The target was a nucleotidyltransferase domain-containing protein from Bordetella bronchiseptica.

Target sequence: MRHLDRVIEWLLVALDLADVTGVWLYGSYVRGAPDARDVDVMVRFKDGRADHAVKLRRRIEAEFEREFALPLHAIFLSEKEFREEATRVFVVLREAQRIK

Starting antibody Fv, with heavy (HC) and light (LC) chains each numbered sequentially: VH: QVQLVQSGAEVKKPGASVKVSCKASGYIIDSYFTSWVRQAPGQGIEWMGWIKGDDGLKNYAQKVQGRVTMTTDRSTSTAYMDLRSLRSDDTAVYYCARLTLLVRPNLTEDEKKDVWGQGTTVTVSS VL: DVVMTQSPLSLPVTLGQPASISCRSSQSLLSEGGNNFLNWFQQRPGQSPRRLIYKASDRMSGVPDRFSGSGSGTDFTLKISRVEAEDVGFYYCMQTNQFPFTFGGGTKVEIK

Modelled complex:
């Protein structure tokens, strides 16, 4: 099993929540860069769930680094923010792999 | 088979609005980016914007910002482009297209295929 | 907006001969990911546009290998190794690196 496949599987379990409506991997790690020093993820979550999202982000960043010895840099956007930040979202999505 | 079929030609006066439909067969329109472009007579191609209904994403070209609304209807698998406050220089053939705008790793063969509507002529004259 | 400049505007060619079309962008189209967000489209007379090339050099499914794209950053080229009668029409480059997406002015390819 490739290291990327293990990362995807872990993230899918950690983010298997009804409040999470989308998950995308991006950045140099997903592109297979040999010098990648972190993993980047964008998470979309339901409107009105910001307190839960903050706690979830902190938890998965800590647990991911413990599991993989790499930092996870997570961007959490509510569905409203996702729509309102279309340019930033597009720059991520165009080279991202959607996993959820 | 996958295809996009657009509504018929329209003749409008300046100041009116036009709403062009774009019905998808063989796939659910909300699941993909749908782009709208136009081509004035004897001119090149101009991008107007795109929409992805499932994600609530849309972006419009600045030239038409404030006058255009793009929507999708999942139940009929149809995209719409509504252009308001028409001017004579809005006279063009309008196309909808499913264009893959992604360059992510591991694109499927289906993701490497574009689908184009047949075009809708909109004529704006006094 | 990113300005896309094509040359030549008109390109008469003899059947079976090569054709080359240039496209320059006012800004780099190379992303941090190392991808050039440059596309080439063909529009045959009376037809909807058809994309030939994405990522500057990758052919779309079903596009003949006589079409090739090259270049990076701000300078790009579409080549047709041997022009066929069905290749008559307009060719456009299009950048998808930043909004609004913009097309070049077009190049008319015709048989002389």
């Amino acid at each position: 099993m490739r290291h990327l496949d293990r990362v995807i599987e872990w993230l899918l379990v950690a983010l298997d929540l009804a409040d999470v409506t989308g998950v995308w991997l991006y950045g140099s790690y997903v592109r297979g860069a040999p010098d990648a020093r972190d993993v980047d993820v964008m998470v979309r979550f339901k409107d009105g769930r910001a307190d839960h999202a903050v706690k979830l982000r902190r938890r998965i960043e800590a647990e991911f680094e413990r599991e993989f010895a790499l930092p996870l840099h997570a961007i959490f956007l509510s569905e409203k923010e996702f729509r309102e930040e279309a340019t930033r979202v597009f720059v991520v999505l165009r080279e991202a792999q959607r996993i959820k | 088979q996958v295809q996009l079929v657009q509504s018929g030609a329209e003749v409008k006066k300046p100041g009116a609005s036009v709403k062009v439909s774009c019905k998808a067969s063989g796939y659910i329109i909300d699941s993909y980016f749908t782009s709208w472009v136009r081509q004035a007579p004897g001119q090149g191609i101009e991008w107007m914007g795109w929409i992805k209904g499932d994600d609530g994403l849309k972006n419009y070209a600045q030239k038409v910002q404030g006058r255009v609304t793009m929507t999708t209807d999942r139940s009929t698998s149809t995209a719409y482009m509504d252009l308001r406050s028409l001017r004579s220089d809005d006279t063009a053939v309008y196309y909808c297209a499913r264009l893959t705008l992604l360059v992510r790793p591991n694109l499927t063969e289906d993701e490497k295929k574009d689908v184009w509507g047949q075009g809708t002529t909109v004529t704006v004259s006094s | 907006d990113v300005v896309m400049t094509q040359s030549p505007l008109s390109l008469p060619v003899t059947l079976g001969q090569p054709a080359s079309i240039s496209c320059r962008s006012s800004q780099s189209l190379l992303s941090e990911g190392g991808n050039n967000f440059l596309n080439w489209f063909q529009q045959r007379p009376g037809q909807s546009p058809r994309r030939l090339i994405y990522k500057a050099s990758d052919r779309m499914s079903g596009v003949p290998d006589r079409f090739s794209g090259s270049g990076s950053g701000t300078d790009f080229t579409l080549k047709i190794s041997r022009v066929e009668a069905e290749d008559v029409g307009f060719y456009y480059c299009m950048q998808t690196n930043q909004f609004p997406f913009t097309f070049g002015g077009g190049t008319k390819v015709e048989i002389k």

All structures and effects on binding described here came from computation, and none were measured experimentally.

## Round 1: HC V103I

HC V103I, in CDR-H3, left predicted binding essentially unchanged. Like valine, isoleucine formed a backbone-to-backbone hydrogen bond with the target's Arg94 and rested against its Glu95. The extra carbon found no new partner, while elsewhere HC Asp55 lost a salt bridge to target Arg98. The parent sequence stayed as it was.

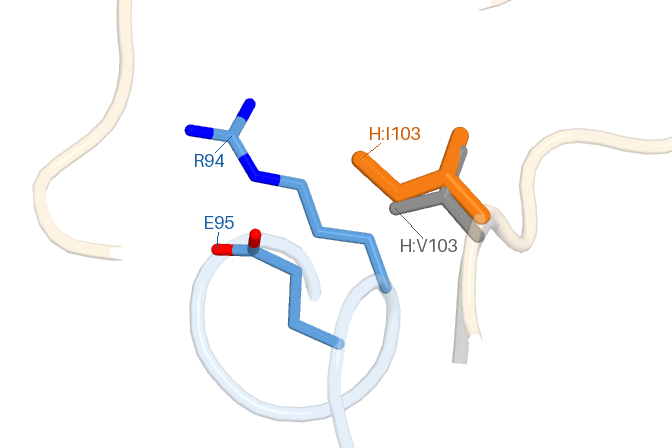
HC V103I near Arg94 and Glu95, with the old side chain in gray, the new one in orange and target residues in blue. These views use one predicted model apiece and draw its polar contacts as dashes; the discussion ignores those that don't recur across predictions.

## Round 2: HC D55S

HC D55S was predicted to weaken binding and was dropped. In CDR-H2, aspartate had formed salt bridges with the target's Arg44 and Arg98. Serine only grazed Arg44, Phe82 and Arg83, suggesting that a small, neutral side chain could not replace the negative charge.

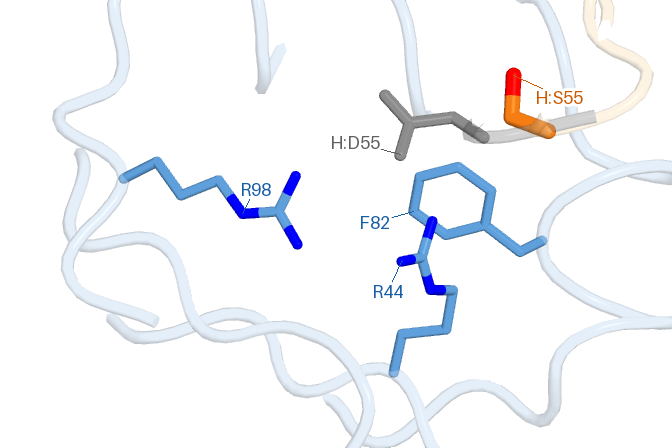
HC D55S with target Arg44, Phe82 and Arg98.

## Round 3: LC N97K

With LC N97K, computed binding stayed about level, so asparagine remained. This CDR-L3 residue had hydrogen bonded to target Arg94 through both its backbone and its side chain. Lysine kept only the backbone bond, which implied that the side-chain bond contributed little.

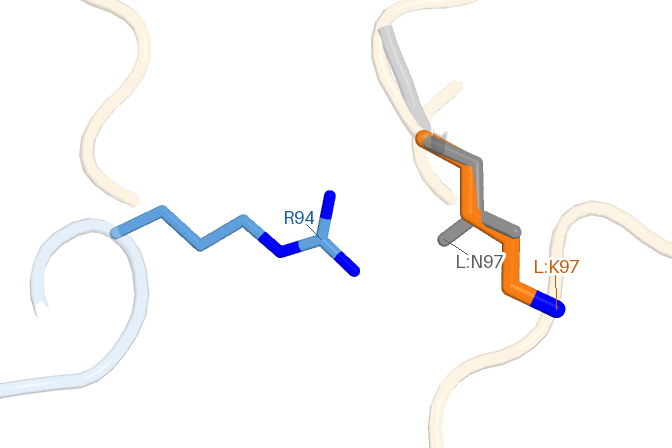
LC N97K beside target Arg94.

## Round 4: HC L57K

Predicted binding was far weaker with HC L57K, which was discarded. The CDR-H2 leucine had nestled against the target's Phe82 and Val89, but the lysine variant could not be placed reliably on the target. A charge was probably costly on this hydrophobic patch.

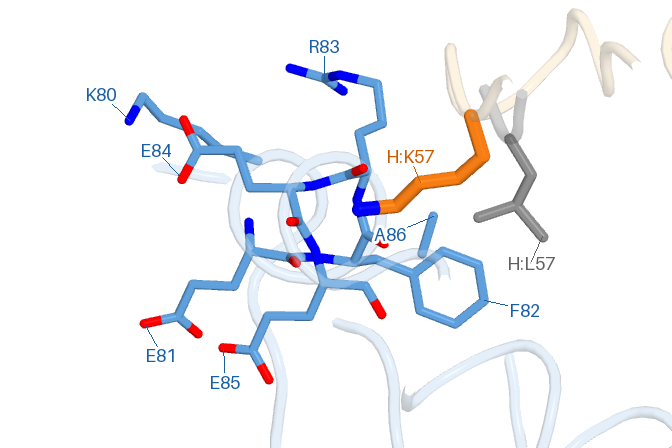
HC L57K overlaid on the parent's pose, with target residues Lys80 through Ala86.

## Round 5: HC R104K

HC R104K made no appreciable difference to predicted binding and was not kept. Arginine and lysine both just brushed the target's Arg94 and Ala96 from CDR-H3. Exchanging one long, positive side chain for another apparently mattered little where contact was so light.

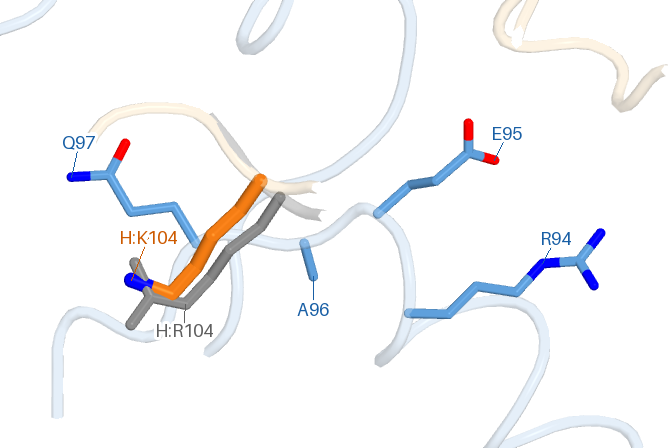
HC R104K near target Arg94, Glu95, Ala96 and Gln97.

## Round 6: LC F101D

Computed binding fell sharply with LC F101D. The CDR-L3 phenylalanine had packed against target Phe90, whereas aspartate left the model without a dependable binding arrangement. Removing a ring and putting a charge beside a nonpolar surface were both plausible causes. Phenylalanine was retained.

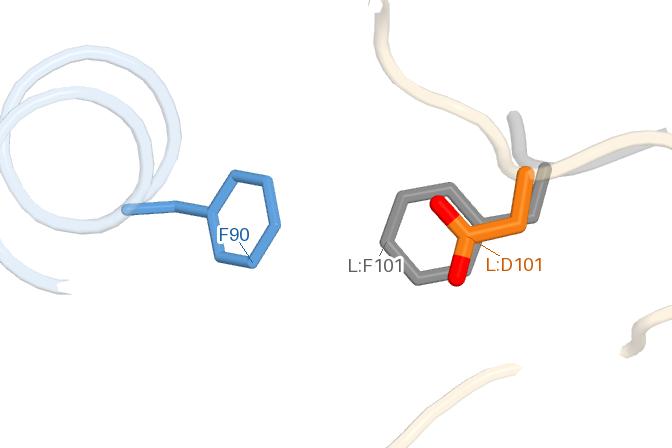
LC F101D overlaid on the parent's pose, with target Phe90.

## Round 7: LC S31N

LC S31N was predicted to bind about as tightly as the parent sequence and was set aside. Asparagine preserved serine's hydrogen bond from CDR-L1 to target Glu95. HC Val103 gained packing against target Arg94, but LC Asn35 and LC Phe37 lost their contacts with Glu95, and LC Asn97 lost its side-chain bond to Arg94.

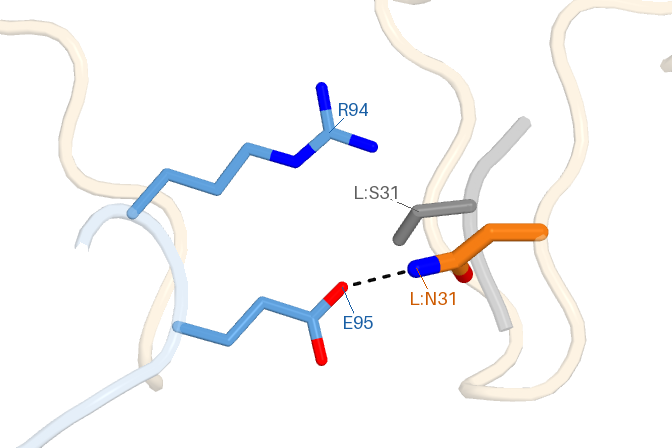
LC S31N with target Arg94 and Glu95.

## Round 8: HC V103T

HC V103T was predicted to strengthen binding and became the new parent sequence. Threonine resembles valine in shape but carries a hydroxyl, and a side-chain hydrogen bond to the backbone of target Arg94 replaced valine's backbone bond and Glu95 contact.

HC Arg104 also began packing against Arg94, and HC Pro105 against the target's Ala96 and Gln97. The hydroxyl may have seated CDR-H3 in a way that neither valine nor isoleucine could.

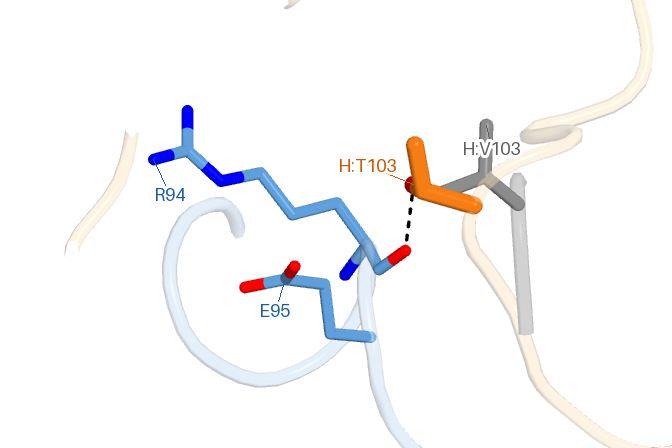
HC V103T with target Arg94 and Glu95.

## Round 9: LC F99I

Computed binding went up with LC F99I, and the change was carried forward. Both side chains packed against target Phe90 from CDR-L3. The new contacts arose in CDR-H3, where HC Leu101 reached Phe90 and HC Asn106 met target Gln97. The smaller isoleucine perhaps let that loop settle closer.

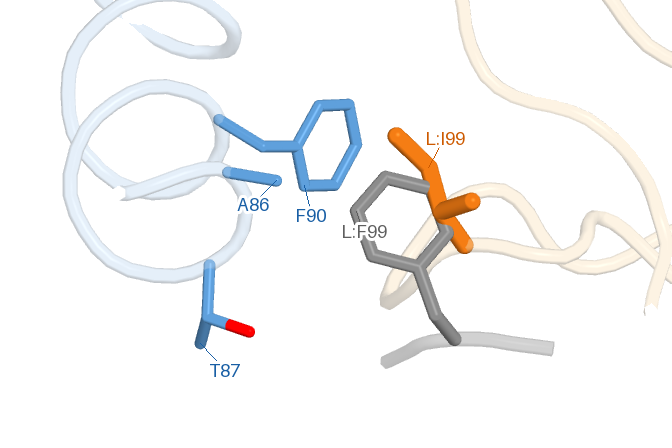
LC F99I with target Ala86, Thr87 and Phe90.

## Round 10: LC F37W

LC F37W was predicted to bind much more weakly and was rejected. In CDR-L1, phenylalanine had lain against the target's Arg94 and Glu95, while tryptophan kept only Arg94. HC Arg104 lost its packing and backbone bond with Arg94, and HC Pro105 lost contact with target Val30.

New contacts from HC Asp55 to target Arg44 and from HC Thr103 to Arg94 did not compensate. The larger ring likely crowded the interface.

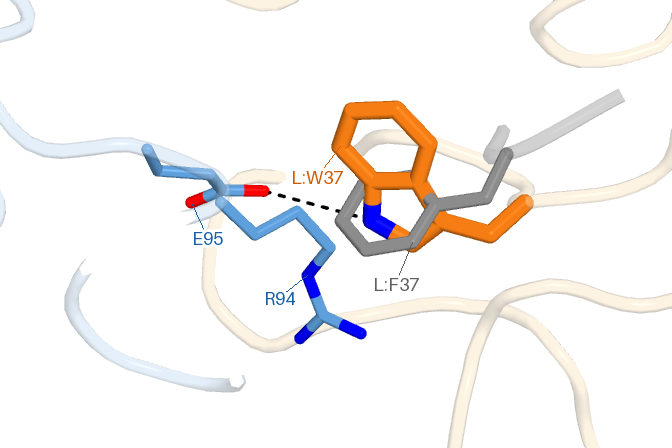
LC F37W with target Arg94 and Glu95.

## Round 11: HC D55L

Predicted binding was weaker with HC D55L, so aspartate stayed. Leucine kept aspartate's contact with target Phe82 and added one with Trp24, but gave up the salt bridges to Arg44 and Arg98. Hydrophobic packing seemed a poor trade for charge pairing.

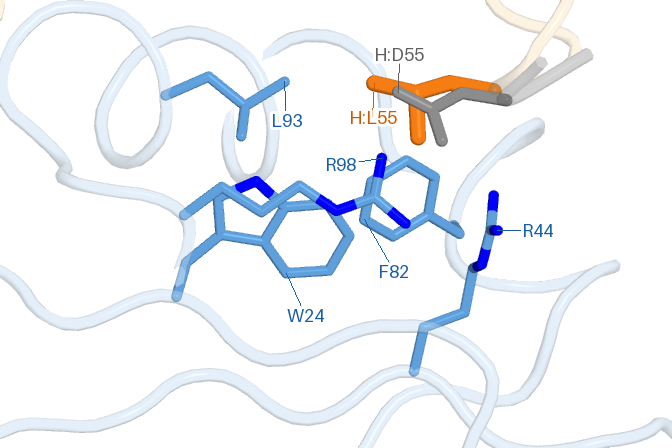
HC D55L among target Trp24, Arg44, Phe82, Leu93 and Arg98.

## Round 12: LC N97I

LC N97I was predicted to bind more tightly and joined the parent sequence. Isoleucine kept the backbone hydrogen bond to target Arg94 but lost asparagine's side-chain bond, and HC Arg104 lost its backbone bond to the same residue. These contacts did not explain the gain, though the branched side chain may have favored a useful loop shape.

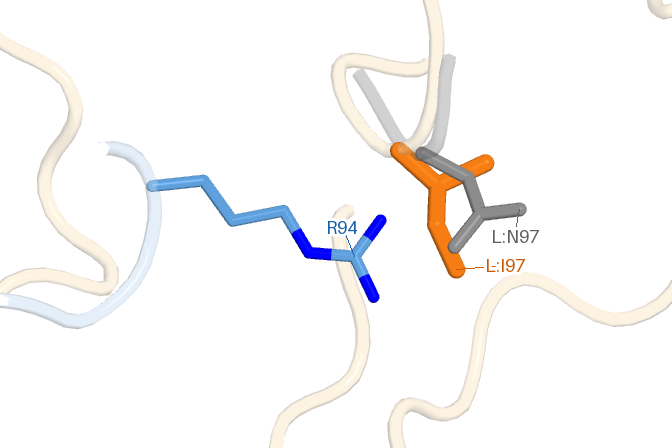
LC N97I beside target Arg94.

## Round 13: LC I99P

Computed binding went down with LC I99P, and isoleucine was kept. Proline still packed against target Phe90, so the contacts offered no clear cause. Its ring restricts the backbone and may have strained CDR-L3.

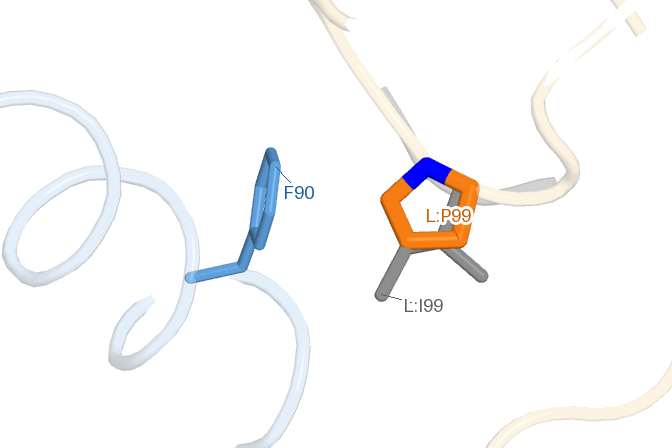
LC I99P beside target Phe90.

## Round 14: HC D55F

HC D55F was predicted to weaken binding greatly and was not adopted. Phenylalanine packed against the target's Trp24, Leu93 and Arg98, and its backbone hydrogen bonded to Arg44, but both salt bridges disappeared. As with serine and leucine, the missing charge was the likely problem, perhaps compounded here by bulk.

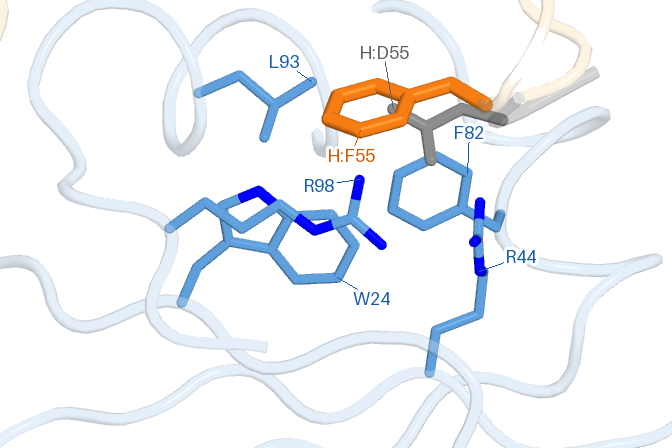
HC D55F among target Trp24, Arg44, Phe82, Leu93 and Arg98.

## Round 15: HC W50Y

The HC W50Y variant was predicted to bind more weakly, leaving the parent sequence unchanged. Tryptophan had pressed against target Phe90 from CDR-H2, while tyrosine hardly reached it. The broader double ring was probably needed to span the gap.

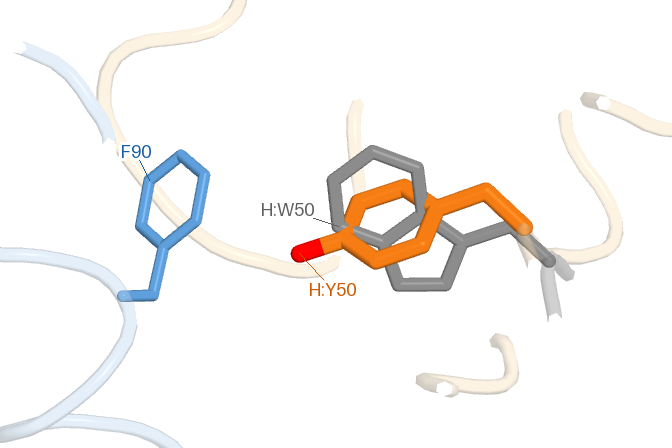
HC W50Y beside target Phe90.

## Round 16: LC I97E

LC I97E lowered computed binding and was dropped. Glutamate kept the backbone bond to target Arg94 and added a salt bridge to it, while HC Arg104 regained its own backbone bond there. The contacts therefore did not account for the decline. Stripping water from the charged group may have cost more than the pairing returned.

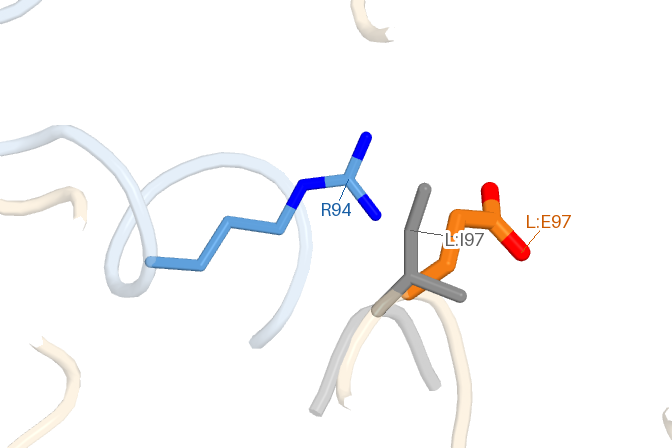
LC I97E beside target Arg94.

## Round 17: HC P105N

With HC P105N, predicted binding was much weaker, so proline remained. From CDR-H3 it had packed against the target's Val30, Glu95 and Ala96, whereas asparagine merely skimmed Val30. HC Arg104 lost a hydrogen bond to the Ala96 backbone, and HC Asn106 lost its hydrogen bond and packing with target Gln97.

A new backbone bond from HC Asp55 to target Arg44 did not make up for this. Proline's rigidity likely held its neighbors in place.

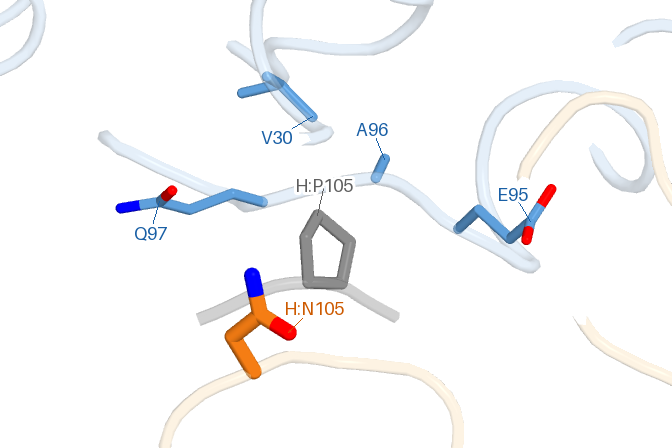
HC P105N with target Val30, Glu95, Ala96 and Gln97.

## Round 18: LC I97P

Computed binding dropped steeply with LC I97P, which was discarded. Isoleucine had made a backbone hydrogen bond to target Arg94, but the proline variant yielded no trustworthy model of the complex. Proline may have distorted the backbone behind that bond, which all the other residues tried here had preserved.

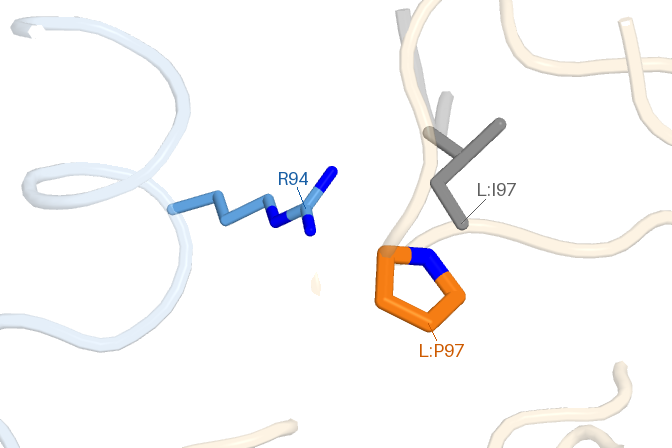
LC I97P beside target Arg94.

## The final design

The best design carried HC V103T + LC F99I + LC N97I. It was predicted to bind far more tightly than the starting antibody, with a confidently modelled interface.

Final sequence: VH: QVQLVQSGAEVKKPGASVKVSCKASGYIIDSYFTSWVRQAPGQGIEWMGWIKGDDGLKNYAQKVQGRVTMTTDRSTSTAYMDLRSLRSDDTAVYYCARLTLLTRPNLTEDEKKDVWGQGTTVTVSS VL: DVVMTQSPLSLPVTLGQPASISCRSSQSLLSEGGNNFLNWFQQRPGQSPRRLIYKASDRMSGVPDRFSGSGSGTDFTLKISRVEAEDVGFYYCMQTIQIPFTFGGGTKVEIK

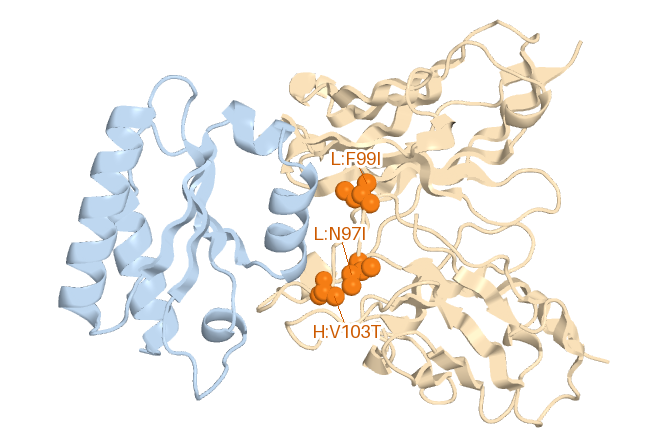
The final complex, with the target in pale blue, the antibody in pale orange and the changed side chains as orange spheres.

## What the target wanted

The predictions favored a hydrophobic cluster around the target's helical Phe90, built from HC Trp50, HC Leu101, LC Ile99 and LC Phe101, with HC Leu57 covering target Phe82. Size mattered by position: tryptophan beat tyrosine at HC 50, while isoleucine beat phenylalanine at LC 99. The target's Arg44 and Arg98, both in strands, called for a negative charge at HC 55.

Along target Arg94 to Gln97, the models preferred threonine's hydroxyl at HC 103, a rigid proline at HC 105 and isoleucine at LC 97, whose backbone bonded to Arg94. Target Glu95 took hydrogen bonds from LC Ser31 and LC Asn35 and packed against LC Phe37.

The predictions argued against charges on the hydrophobic patches, neutral replacements for HC Asp55, tryptophan at LC 37 and proline at LC 97 or LC 99. They also disfavored glutamate at LC 97, even though it added a salt bridge.